# An antibody Fv against NsrR

The target was the bacterial HTH-type transcriptional regulator NsrR.

Target sequence: MHLTSYTDYALRTLIYLGTQKNDNTLARIKEISEIYKVSTNHMSKVVYELGQIGLISTVRGKNGGIKLAKDPADINIGAVVRKTENLHIVECFDKENNMCIISPACNLKFTLNKALQAYLSVLDQYTLADVISNSDELLDIFRSHDRQV

Starting Fv, numbered sequentially along each chain: VH: DVQLQESGPSLVKPSQTLSLTCSVTGDSVSDNFWSWIRKFPGNRLEYMGYVHPDGRTFYNPSLKSRISITRDTSKNQYYLDLNSVTTEDTATYYCANRALDYWGQGTLVTVSA VL: DIVLTQSPATLSVTPGNSVSLSCRASQSSTDNLHWYQQKSHESPRLLIKYVSVLNSGIPSRFSGSGSGTDFTLSINSVETEDFGMYFCQQTHKDLYTFGGGTKLEIK

Folding the sequences together gives this model.
């Protein structure tokens, strides 16, 4: 199972911002794009969507940038994934586009839904604070990548 | 698939330590966050704290000096110790995961002379 | 600490009617507000998470809404199995707090 590119870079952006403990320091999209080696256009879309779901704040202007809108301990990973990911893992779960001919009798649909709920239940145990609990090590990694440019 | 079961004494005398065990099946006690919650007479619920997969703990500040949550990975159990109890600690005690979507059945502990 | 105030304390309803239960937070919170049901002699059961996300296995007659400081649990067409206690709960920086509960009883 692979996360979408959007969910992957959404989580990575949140991790990067969560390690920035100085509230006076704003991150810029270009900075994050360079660290994760992703296009500025792609990262801009990720940042826009994260703002739409209320996880980051944007400060406009010359000294502007982005920061987390919530404390890392208040950002639940399961909640983020539910907002950023398409959770119809088989055609049978998609009522509007269901092309599965065995859907009414399909024990596979029940089993796969049970697996999806177990996956999300694990993520519901974790906050962004838990994911970044080794922030000194993460900061060293980010500083190393910044210098290699 | 995750099941939680509380065990321990139903009666504890004032000033003693209340000690409870939660037995976990369907998950490893070392792989998840595990909590204690209590419900007082009159339907007031109080979150007591949790243990992290790496062994760190969070305790409700109101209990911080009296509470200890520990675990034994070989028995797949975790524990509550609440020191210096009074009659105001009489409650039904529950074990649960951190997200509170799996709960034990609860055990009533009465603190009485 | 964030204080959660639930109202009413008791709500009497005839089965088949719809009800709404209120939870008010003492300060504007994140979307980390959840709803639980507890029937007599049972453990709490998670109904709604993150204000409006229905938990797995919960009937669709339950729904949640709200933002800021005001949150609502709605039960459309109450069934006899729905009677019991209802609690809201929130998390802020690992400190979990619960509302005082609303008792839903048969009219």
């Amino acid at each position: 199972m692979h996360l979408t590119s959007y969910t992957d870079y959404a989580l990575r952006t949140l991790i990067y911002l969560g390690t920035q403990k100085n509230d006076n320091t704003l991150a810029r999209i270009k900075e994050i794009s360079e660290i994760y080696k992703v296009s500025t256009n792609h990262m801009s879309k990720v940042v826009y969507e994260l703002g739409q779901i209320g996880l980051i704040s944007t400060v406009r202007g010359k000294n502007g940038g982005i920061k987390l809108a919530k404390d890392p301990a208040d950002i639940n990973i399961g909640a983020v994934v539910r907002k950023t990911e398409n959770l119809h893992i088989v055609e049978c779960f998609d009522k509007e586009n269901n092309m599965c001919i065995i859907s009414p009798a399909c024990n596979l649909k029940f089993t796969l839904n049970k697996a999806l709920q177990a996956y999300l239940s694990v993520l519901d145990q974790y906050t962004l604070a838990d994911v970044i609990s080794n922030s000194d090590e993460l900061l060293d990694i980010f500083r190393s990548h910044d210098r290699q440019v | 698939d995750v099941q939680l079961q509380e065990s321990g004494p139903s009666l504890v005398k004032p000033s003693q330590t209340l000690s409870l065990t939660c037995s976990v099946t369907g998950d490893s006690v070392s792989d998840n966050f595990w909590s204690w919650i209590r419900k007082f007479p009159g339907n007031r619920l109080e979150y007591m704290g949790y243990v992290h997969p790496d062994g760190r703990t969070f305790y409700n500040p109101s209990l911080k000096s009296r509470i200890s949550i520990t675990r034994d990975t070989s028995k797949n159990q975790y524990y509550l110790d609440l020191n210096s109890v009074t009659t105001e600690d009489t409650a039904t005690y529950y074990c649960a995961n951190r997200a509170l979507d799996y709960w034990g059945q609860g055990t009533l502990v009465t603190v009485s002379a | 600490d964030i204080v959660l105030t639930q109202s009413p304390a008791t709500l009497s309803v005839t089965p088949g009617n719809s009800v709404s239960l209120s939870c008010r937070a003492s300060q504007s919170s994140t979307d980390n507000l959840h709803w639980y049901q507890q029937k007599s002699h049972e453990s709490p059961r998670l109904l709604i998470k993150y204000v409006s996300v229905l938990n797995s296995g919960i009937p669709s007659r339950f729904s949640g809404s709200g933002s800021g400081t005001d949150f609502t649990l709605s039960i459309n067409s109450v069934e006899t199995e729905d009677f019991g206690m209802y609690f809201c709960q929130q998390t802020h920086k690992d400190l979990y707090t619960f509302g005082g509960g609303t008792k839903l009883e048969i009219k």

Every structure and binding outcome here was predicted by computation, and none was measured.

## The contacts around target Asp124 and Gln125

Heavy-chain R98K with light-chain Y50F/T91V made predicted binding stronger than in the starting Fv. Heavy-chain Lys98 kept the arginine's hydrogen bonds to target Gln125 and its salt bridge to target Asp130. Light-chain Phe50 gave up the tyrosine's hydrogen bonds to target Asn76 and Asp124 but lay against both residues and Ala79, suggesting that the hydroxyl was dispensable. Light-chain position 91 only grazed target Asp74, before and after. No single mutation could be credited, and all three were carried forward as the reference.

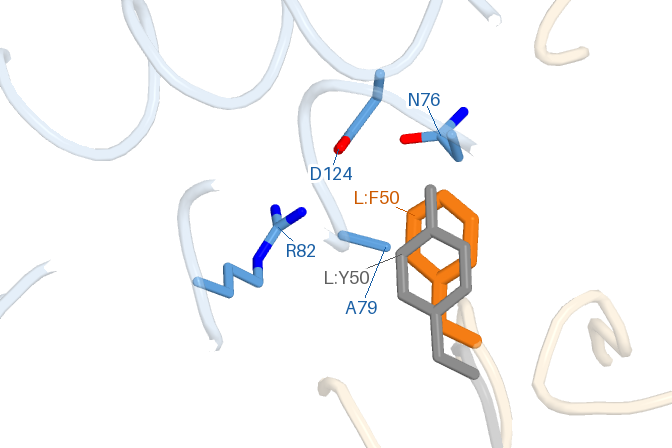
Light-chain Y50F beside target Asn76, Ala79, Arg82 and Asp124, with the old side chain gray, the new one orange and the target's residues blue. Dashes in these pictures mark polar contacts in a single prediction; the discussion ignores those that don't recur across predictions.

According to the prediction, the heavy-chain F33Y/A99G variant bound far worse than the reference. Heavy-chain Phe33 had rested against target Gln125, Tyr126 and Asp130, while heavy-chain Ala99 had touched Gln125 and hydrogen-bonded to it through the backbone. The variant could not be placed reliably, so any penalty from the added hydroxyl or a more flexible loop remained conjecture.

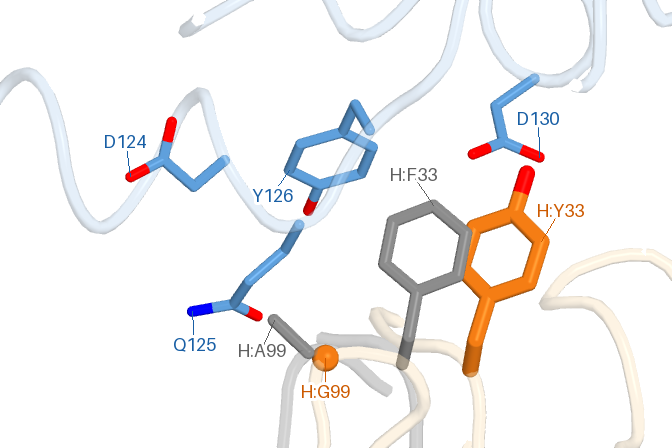
Heavy-chain F33Y/A99G beside target Asp124, Gln125, Tyr126 and Asp130.

For heavy-chain F33Y with light-chain N32T, the forecast was brief: likely far worse binding. Light-chain Asn32 had only skimmed target Asp74 in the reference, and again no dependable complex emerged. The recurrence of F33Y cast suspicion on the tyrosine without isolating it.

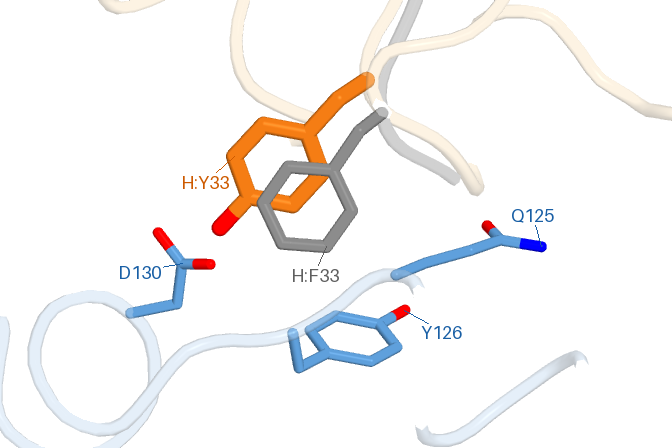
Heavy-chain F33Y beside target Gln125, Tyr126 and Asp130.

With heavy-chain P53L/D54Y and light-chain F50L, the Fv's modelled hold on the target loosened greatly. Heavy-chain Pro53 had brushed target Tyr126, heavy-chain Asp54 had hydrogen-bonded to target Ser133, and light-chain Phe50 had covered target Asn76, Ala79 and Asp124. Losing that hydrogen bond or the flat ring might have mattered, but the new geometry was too uncertain to tell.

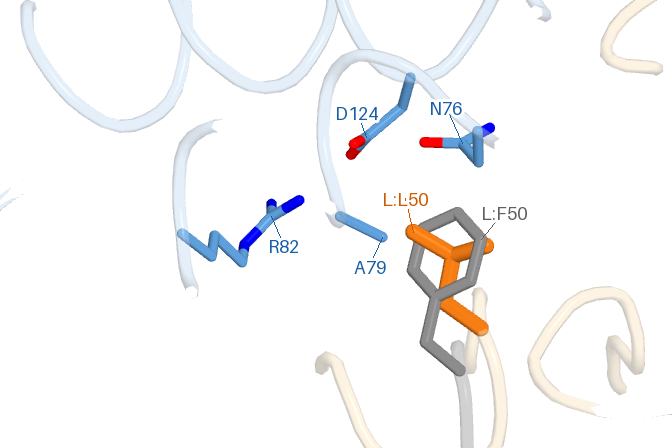
Light-chain F50L beside target Asn76, Ala79, Arg82 and Asp124.

Had the Fv taken on heavy-chain N97T/D101T, the expected result would have been essentially no change in binding. Heavy-chain Asn97 and Asp101 had hydrogen-bonded to target Gln125 and Ser121, respectively, whereas both threonines scarcely reached Gln125. Those bonds apparently contributed little net benefit, perhaps because water could replace them. The reference was retained.

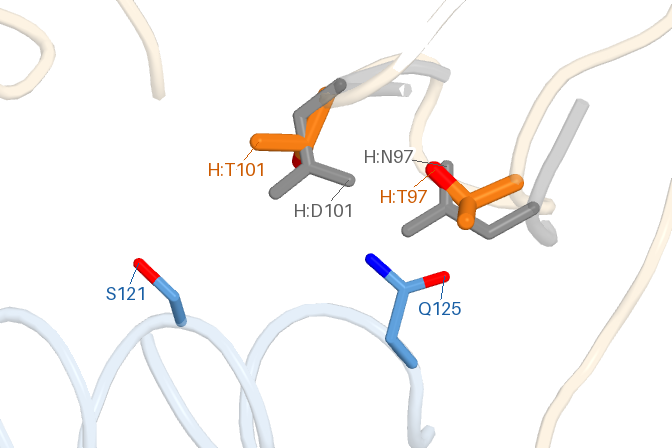
Heavy-chain N97T/D101T beside target Ser121 and Gln125.

## The charged residues across the site

In this Fv, heavy-chain K98Y with light-chain K49H/F50D sharply reduced predicted binding. Heavy-chain Lys98 had formed a salt bridge with target Asp130, and light-chain Lys49 another with target Asp124. The variant removed both lysines and put a carboxylate in place of the ring next to Asp124. Poor charge complementarity was a plausible cause, although no trustworthy structure was available to confirm it.

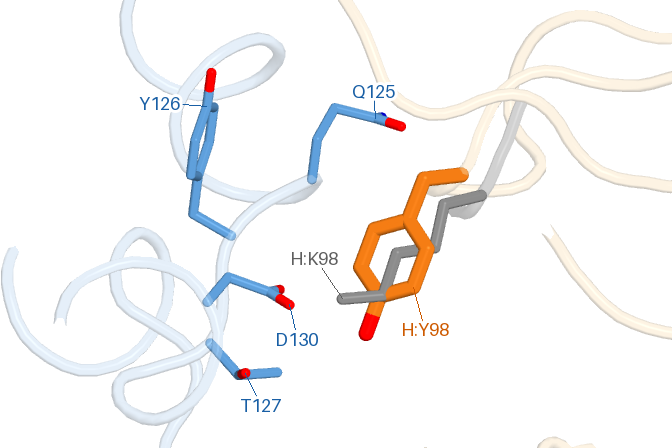
Heavy-chain K98Y, overlaid on the reference pose, beside target Gln125, Tyr126, Thr127 and Asp130.

Light-chain T30N/H92R made computed binding stronger. Light-chain Asn30 leaned on target Lys70 as the threonine had, while light-chain Arg92 turned the histidine's hydrogen bond with target Asp74 into a salt bridge. Pairing a positive side chain with this acidic residue offered the more obvious explanation, though neither mutation was tested alone. Both entered the reference.

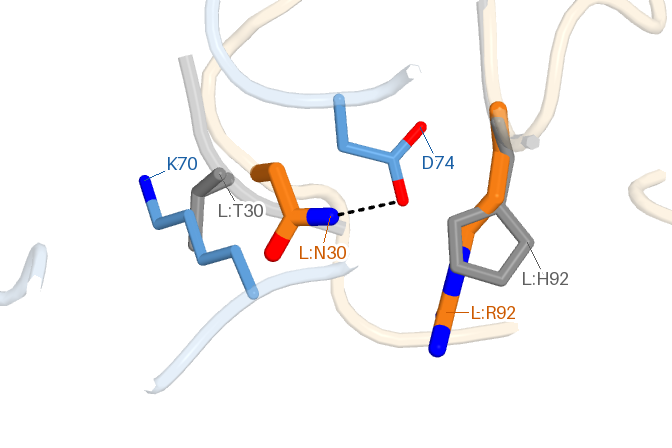
Light-chain T30N/H92R beside target Lys70 and Asp74.

The variant combining heavy-chain F33Y with light-chain K93R was predicted to bind far worse than the reference. Light-chain Arg93 kept the lysine's contacts and added a salt bridge to target Asp71. Heavy-chain Tyr33 gained a hydrogen bond to target Asp130 but no longer lay against target Gln125, which also lost hydrogen bonds from heavy-chain Asn97 and the backbone of heavy-chain Lys98. Accommodating the hydroxyl may have disturbed the fit around Gln125, a reading consistent with both earlier F33Y variants.

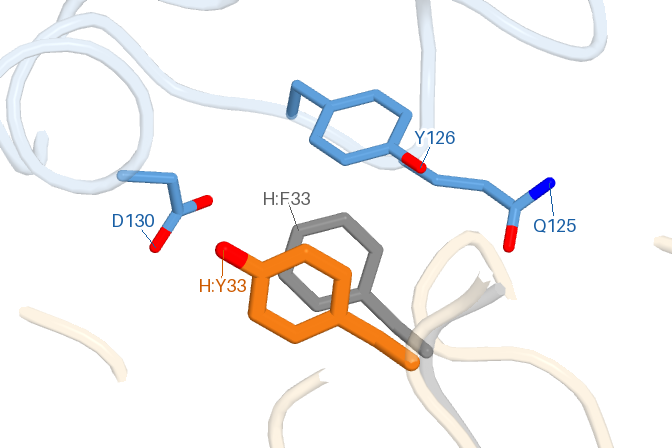
Heavy-chain F33Y with target Gln125, Tyr126 and Asp130.

Heavy-chain Y50R with light-chain D31E meant, in short, likely better binding. Light-chain Asp31 had paired with target Lys83 in the starting model but had no stable partner in the reference. Glutamate, longer by one methylene, restored that salt bridge, presumably through its extra reach. Heavy-chain Tyr50 had grazed target Asp130, and its arginine replacement made no lasting contact, leaving its contribution unclear. Both mutations were carried forward.

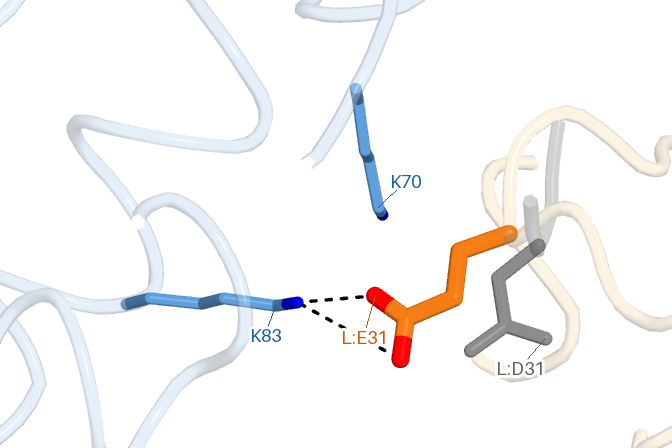
Light-chain D31E beside target Lys70 and Lys83.

## The surface beneath light-chain CDR-L2

With heavy-chain A99M and light-chain F50A/R92K, the predicted grip on the target slackened markedly. Light-chain Ala50 lost the ring's packing, and heavy-chain Met99 lay against target Gln125 without the alanine's backbone hydrogen bond or its contact with target Asp124. Neighbouring heavy-chain hydrogen bonds to target Gln125 and Ser121 also disappeared, suggesting that too much bulk on one chain compounded too little on the other. Light-chain Arg92 by then only skimmed target Asp74 in the reference, as did the lysine replacing it.

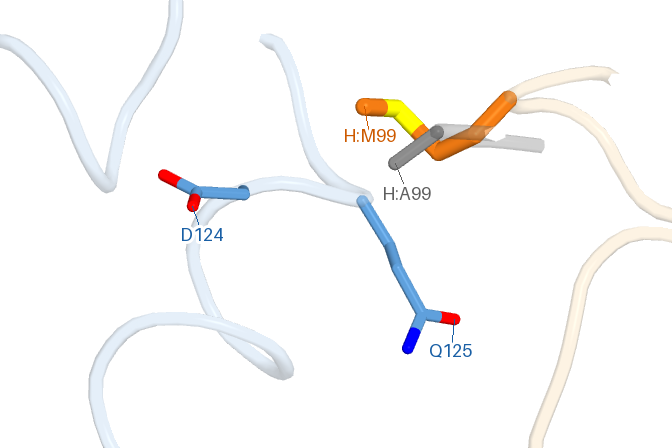
Heavy-chain A99M beside target Asp124 and Gln125.

Had the Fv adopted light-chain K49W/V53Y, the predicted result would have been a large loss of binding. Light-chain Lys49 had paired with target Asp124 despite the nearby positive charge of target Arg82, against which light-chain Val53 rested. The aromatic replacements yielded no credible arrangement. Crowding or the missing salt bridge may have outweighed any relief from repulsion.

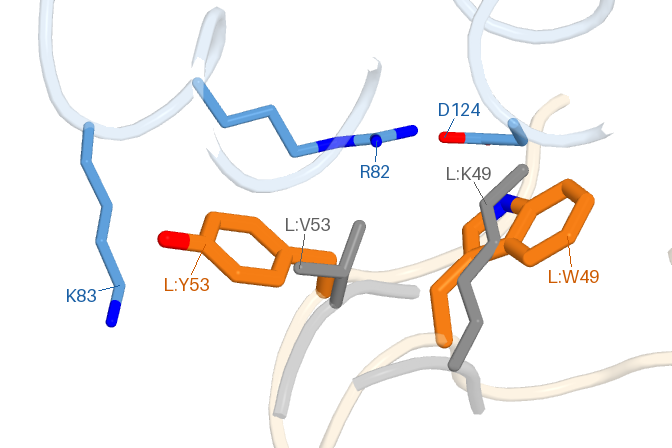
Light-chain K49W/V53Y beside target Arg82, Lys83 and Asp124.

In this Fv, heavy-chain N97S with light-chain F50V greatly reduced modelled binding, and the new contacts could not be established. Heavy-chain Asn97 had hydrogen-bonded to target Gln125, but threonine had earlier been tolerated there. Suspicion therefore fell more on light-chain Val50, probably too small to span target Asn76, Ala79 and Asp124 as the ring had.

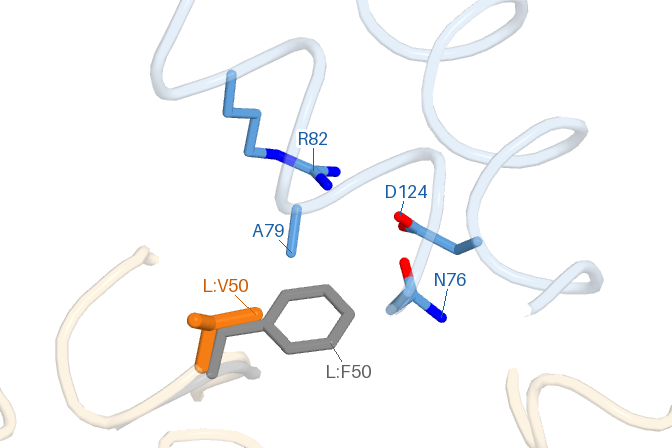
Light-chain F50V, overlaid on the reference pose, beside target Asn76, Ala79, Arg82 and Asp124.

## The heavy-chain loops and light-chain CDR-L3

Heavy-chain F33Q with light-chain F50Y/K93G made predicted binding far weaker and left the complex poorly defined. The mutations removed the heavy-chain ring against target Gln125 and Tyr126 and the light-chain side chain against target Asp71. Because light-chain Tyr50 had been accommodated in the starting Fv, these removals seemed likelier causes than the restored hydroxyl.

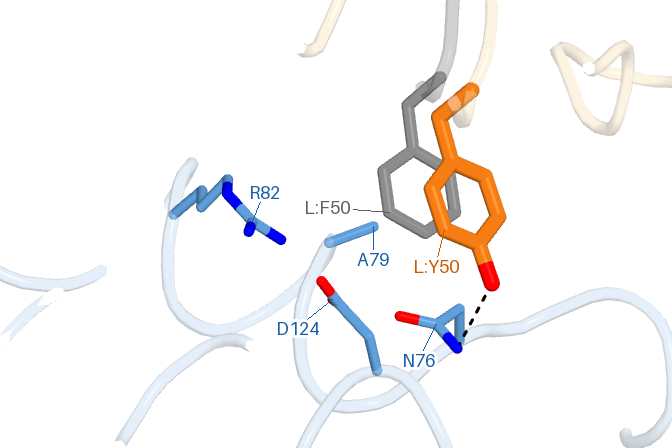
Light-chain F50Y beside target Asn76, Ala79, Arg82 and Asp124.

According to the prediction, the heavy-chain N32E/R56Y variant bound worse than the reference. Heavy-chain Glu32 stayed at the fringe of target Gln125, like the asparagine, and heavy-chain Tyr56 lost the arginine's glancing contact with target Ser133. Elsewhere, a hydrogen bond from heavy-chain Asp101 to target Gln125 vanished, and one from light-chain Asn30 to target Asp74 appeared. These shifts did not clearly explain the decline.

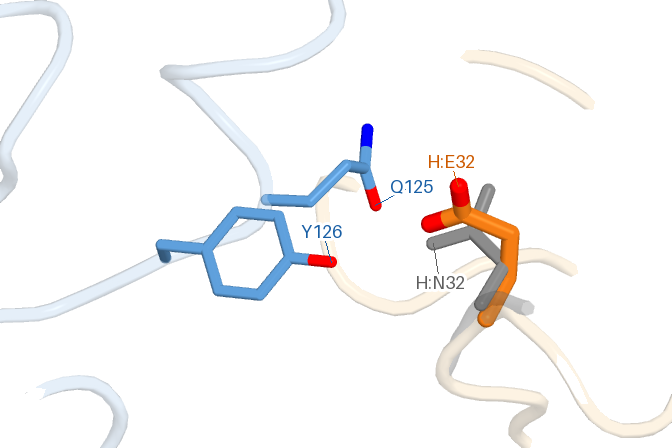
Heavy-chain N32E beside target Gln125 and Tyr126.

For heavy-chain K98R with light-chain K93G, the forecast was likely worse binding. Heavy-chain Arg98 reproduced the lysine's contacts, although heavy-chain Asn97 and Asp101 lost their hydrogen bonds to target Gln125. Light-chain Gly93 kept the backbone bond to target Asp74 but had no side chain to lay against target Asp71. Either disturbance could have contributed.

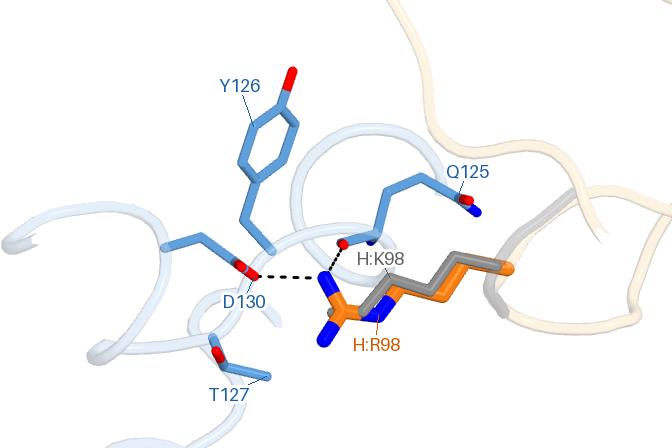
Heavy-chain K98R beside target Gln125, Tyr126, Thr127 and Asp130.

## The interface as a whole

The best design carried heavy-chain Y50R/R98K and light-chain T30N/D31E/Y50F/T91V/H92R. It was predicted to bind far better than the starting Fv, with moderate confidence in the modelled interface.

Final sequence: VH: DVQLQESGPSLVKPSQTLSLTCSVTGDSVSDNFWSWIRKFPGNRLEYMGRVHPDGRTFYNPSLKSRISITRDTSKNQYYLDLNSVTTEDTATYYCANKALDYWGQGTLVTVSA VL: DIVLTQSPATLSVTPGNSVSLSCRASQSSNENLHWYQQKSHESPRLLIKFVSVLNSGIPSRFSGSGSGTDFTLSINSVETEDFGMYFCQQVRKDLYTFGGGTKLEIK

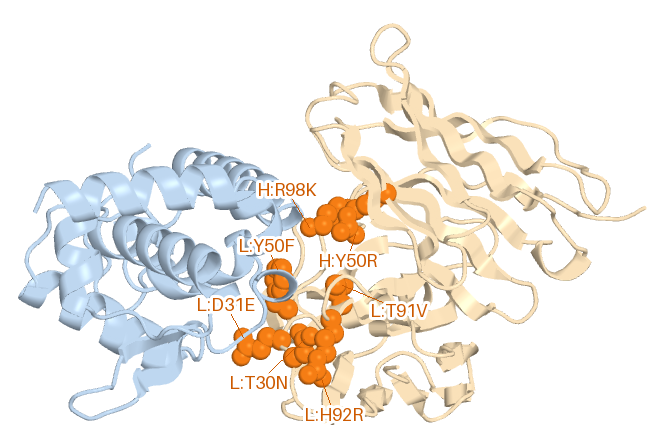
The final complex, with the target pale blue, the Fv pale orange and the side chains that differ from the start as orange spheres.

The predictions favored two phenylalanine rings: heavy-chain Phe33 against target Gln125, Tyr126 and Asp130, and light-chain Phe50 against target Asn76, Ala79 and Asp124. They also favored backbone hydrogen bonds to target Gln125 from heavy-chain positions 98 and 99, with a small alanine at 99.

Around this core, the preferred designs matched charges, setting heavy-chain Lys98 opposite target Asp130, light-chain Lys49 opposite target Asp124 and light-chain Glu31 opposite target Lys83. Long, positive side chains at light-chain positions 92 and 93 appeared to suit target Asp74 and Asp71, although their salt bridges came and went.

The changes to avoid, all inferred from combined mutations, were tyrosine or glutamine at heavy-chain 33, nonaromatic residues at light-chain 50, glycine or methionine at heavy-chain 99, and loss of positive charge at heavy-chain 98 or light-chain 49. New polar contacts did not rescue predicted binding when the fit around target Gln125 deteriorated.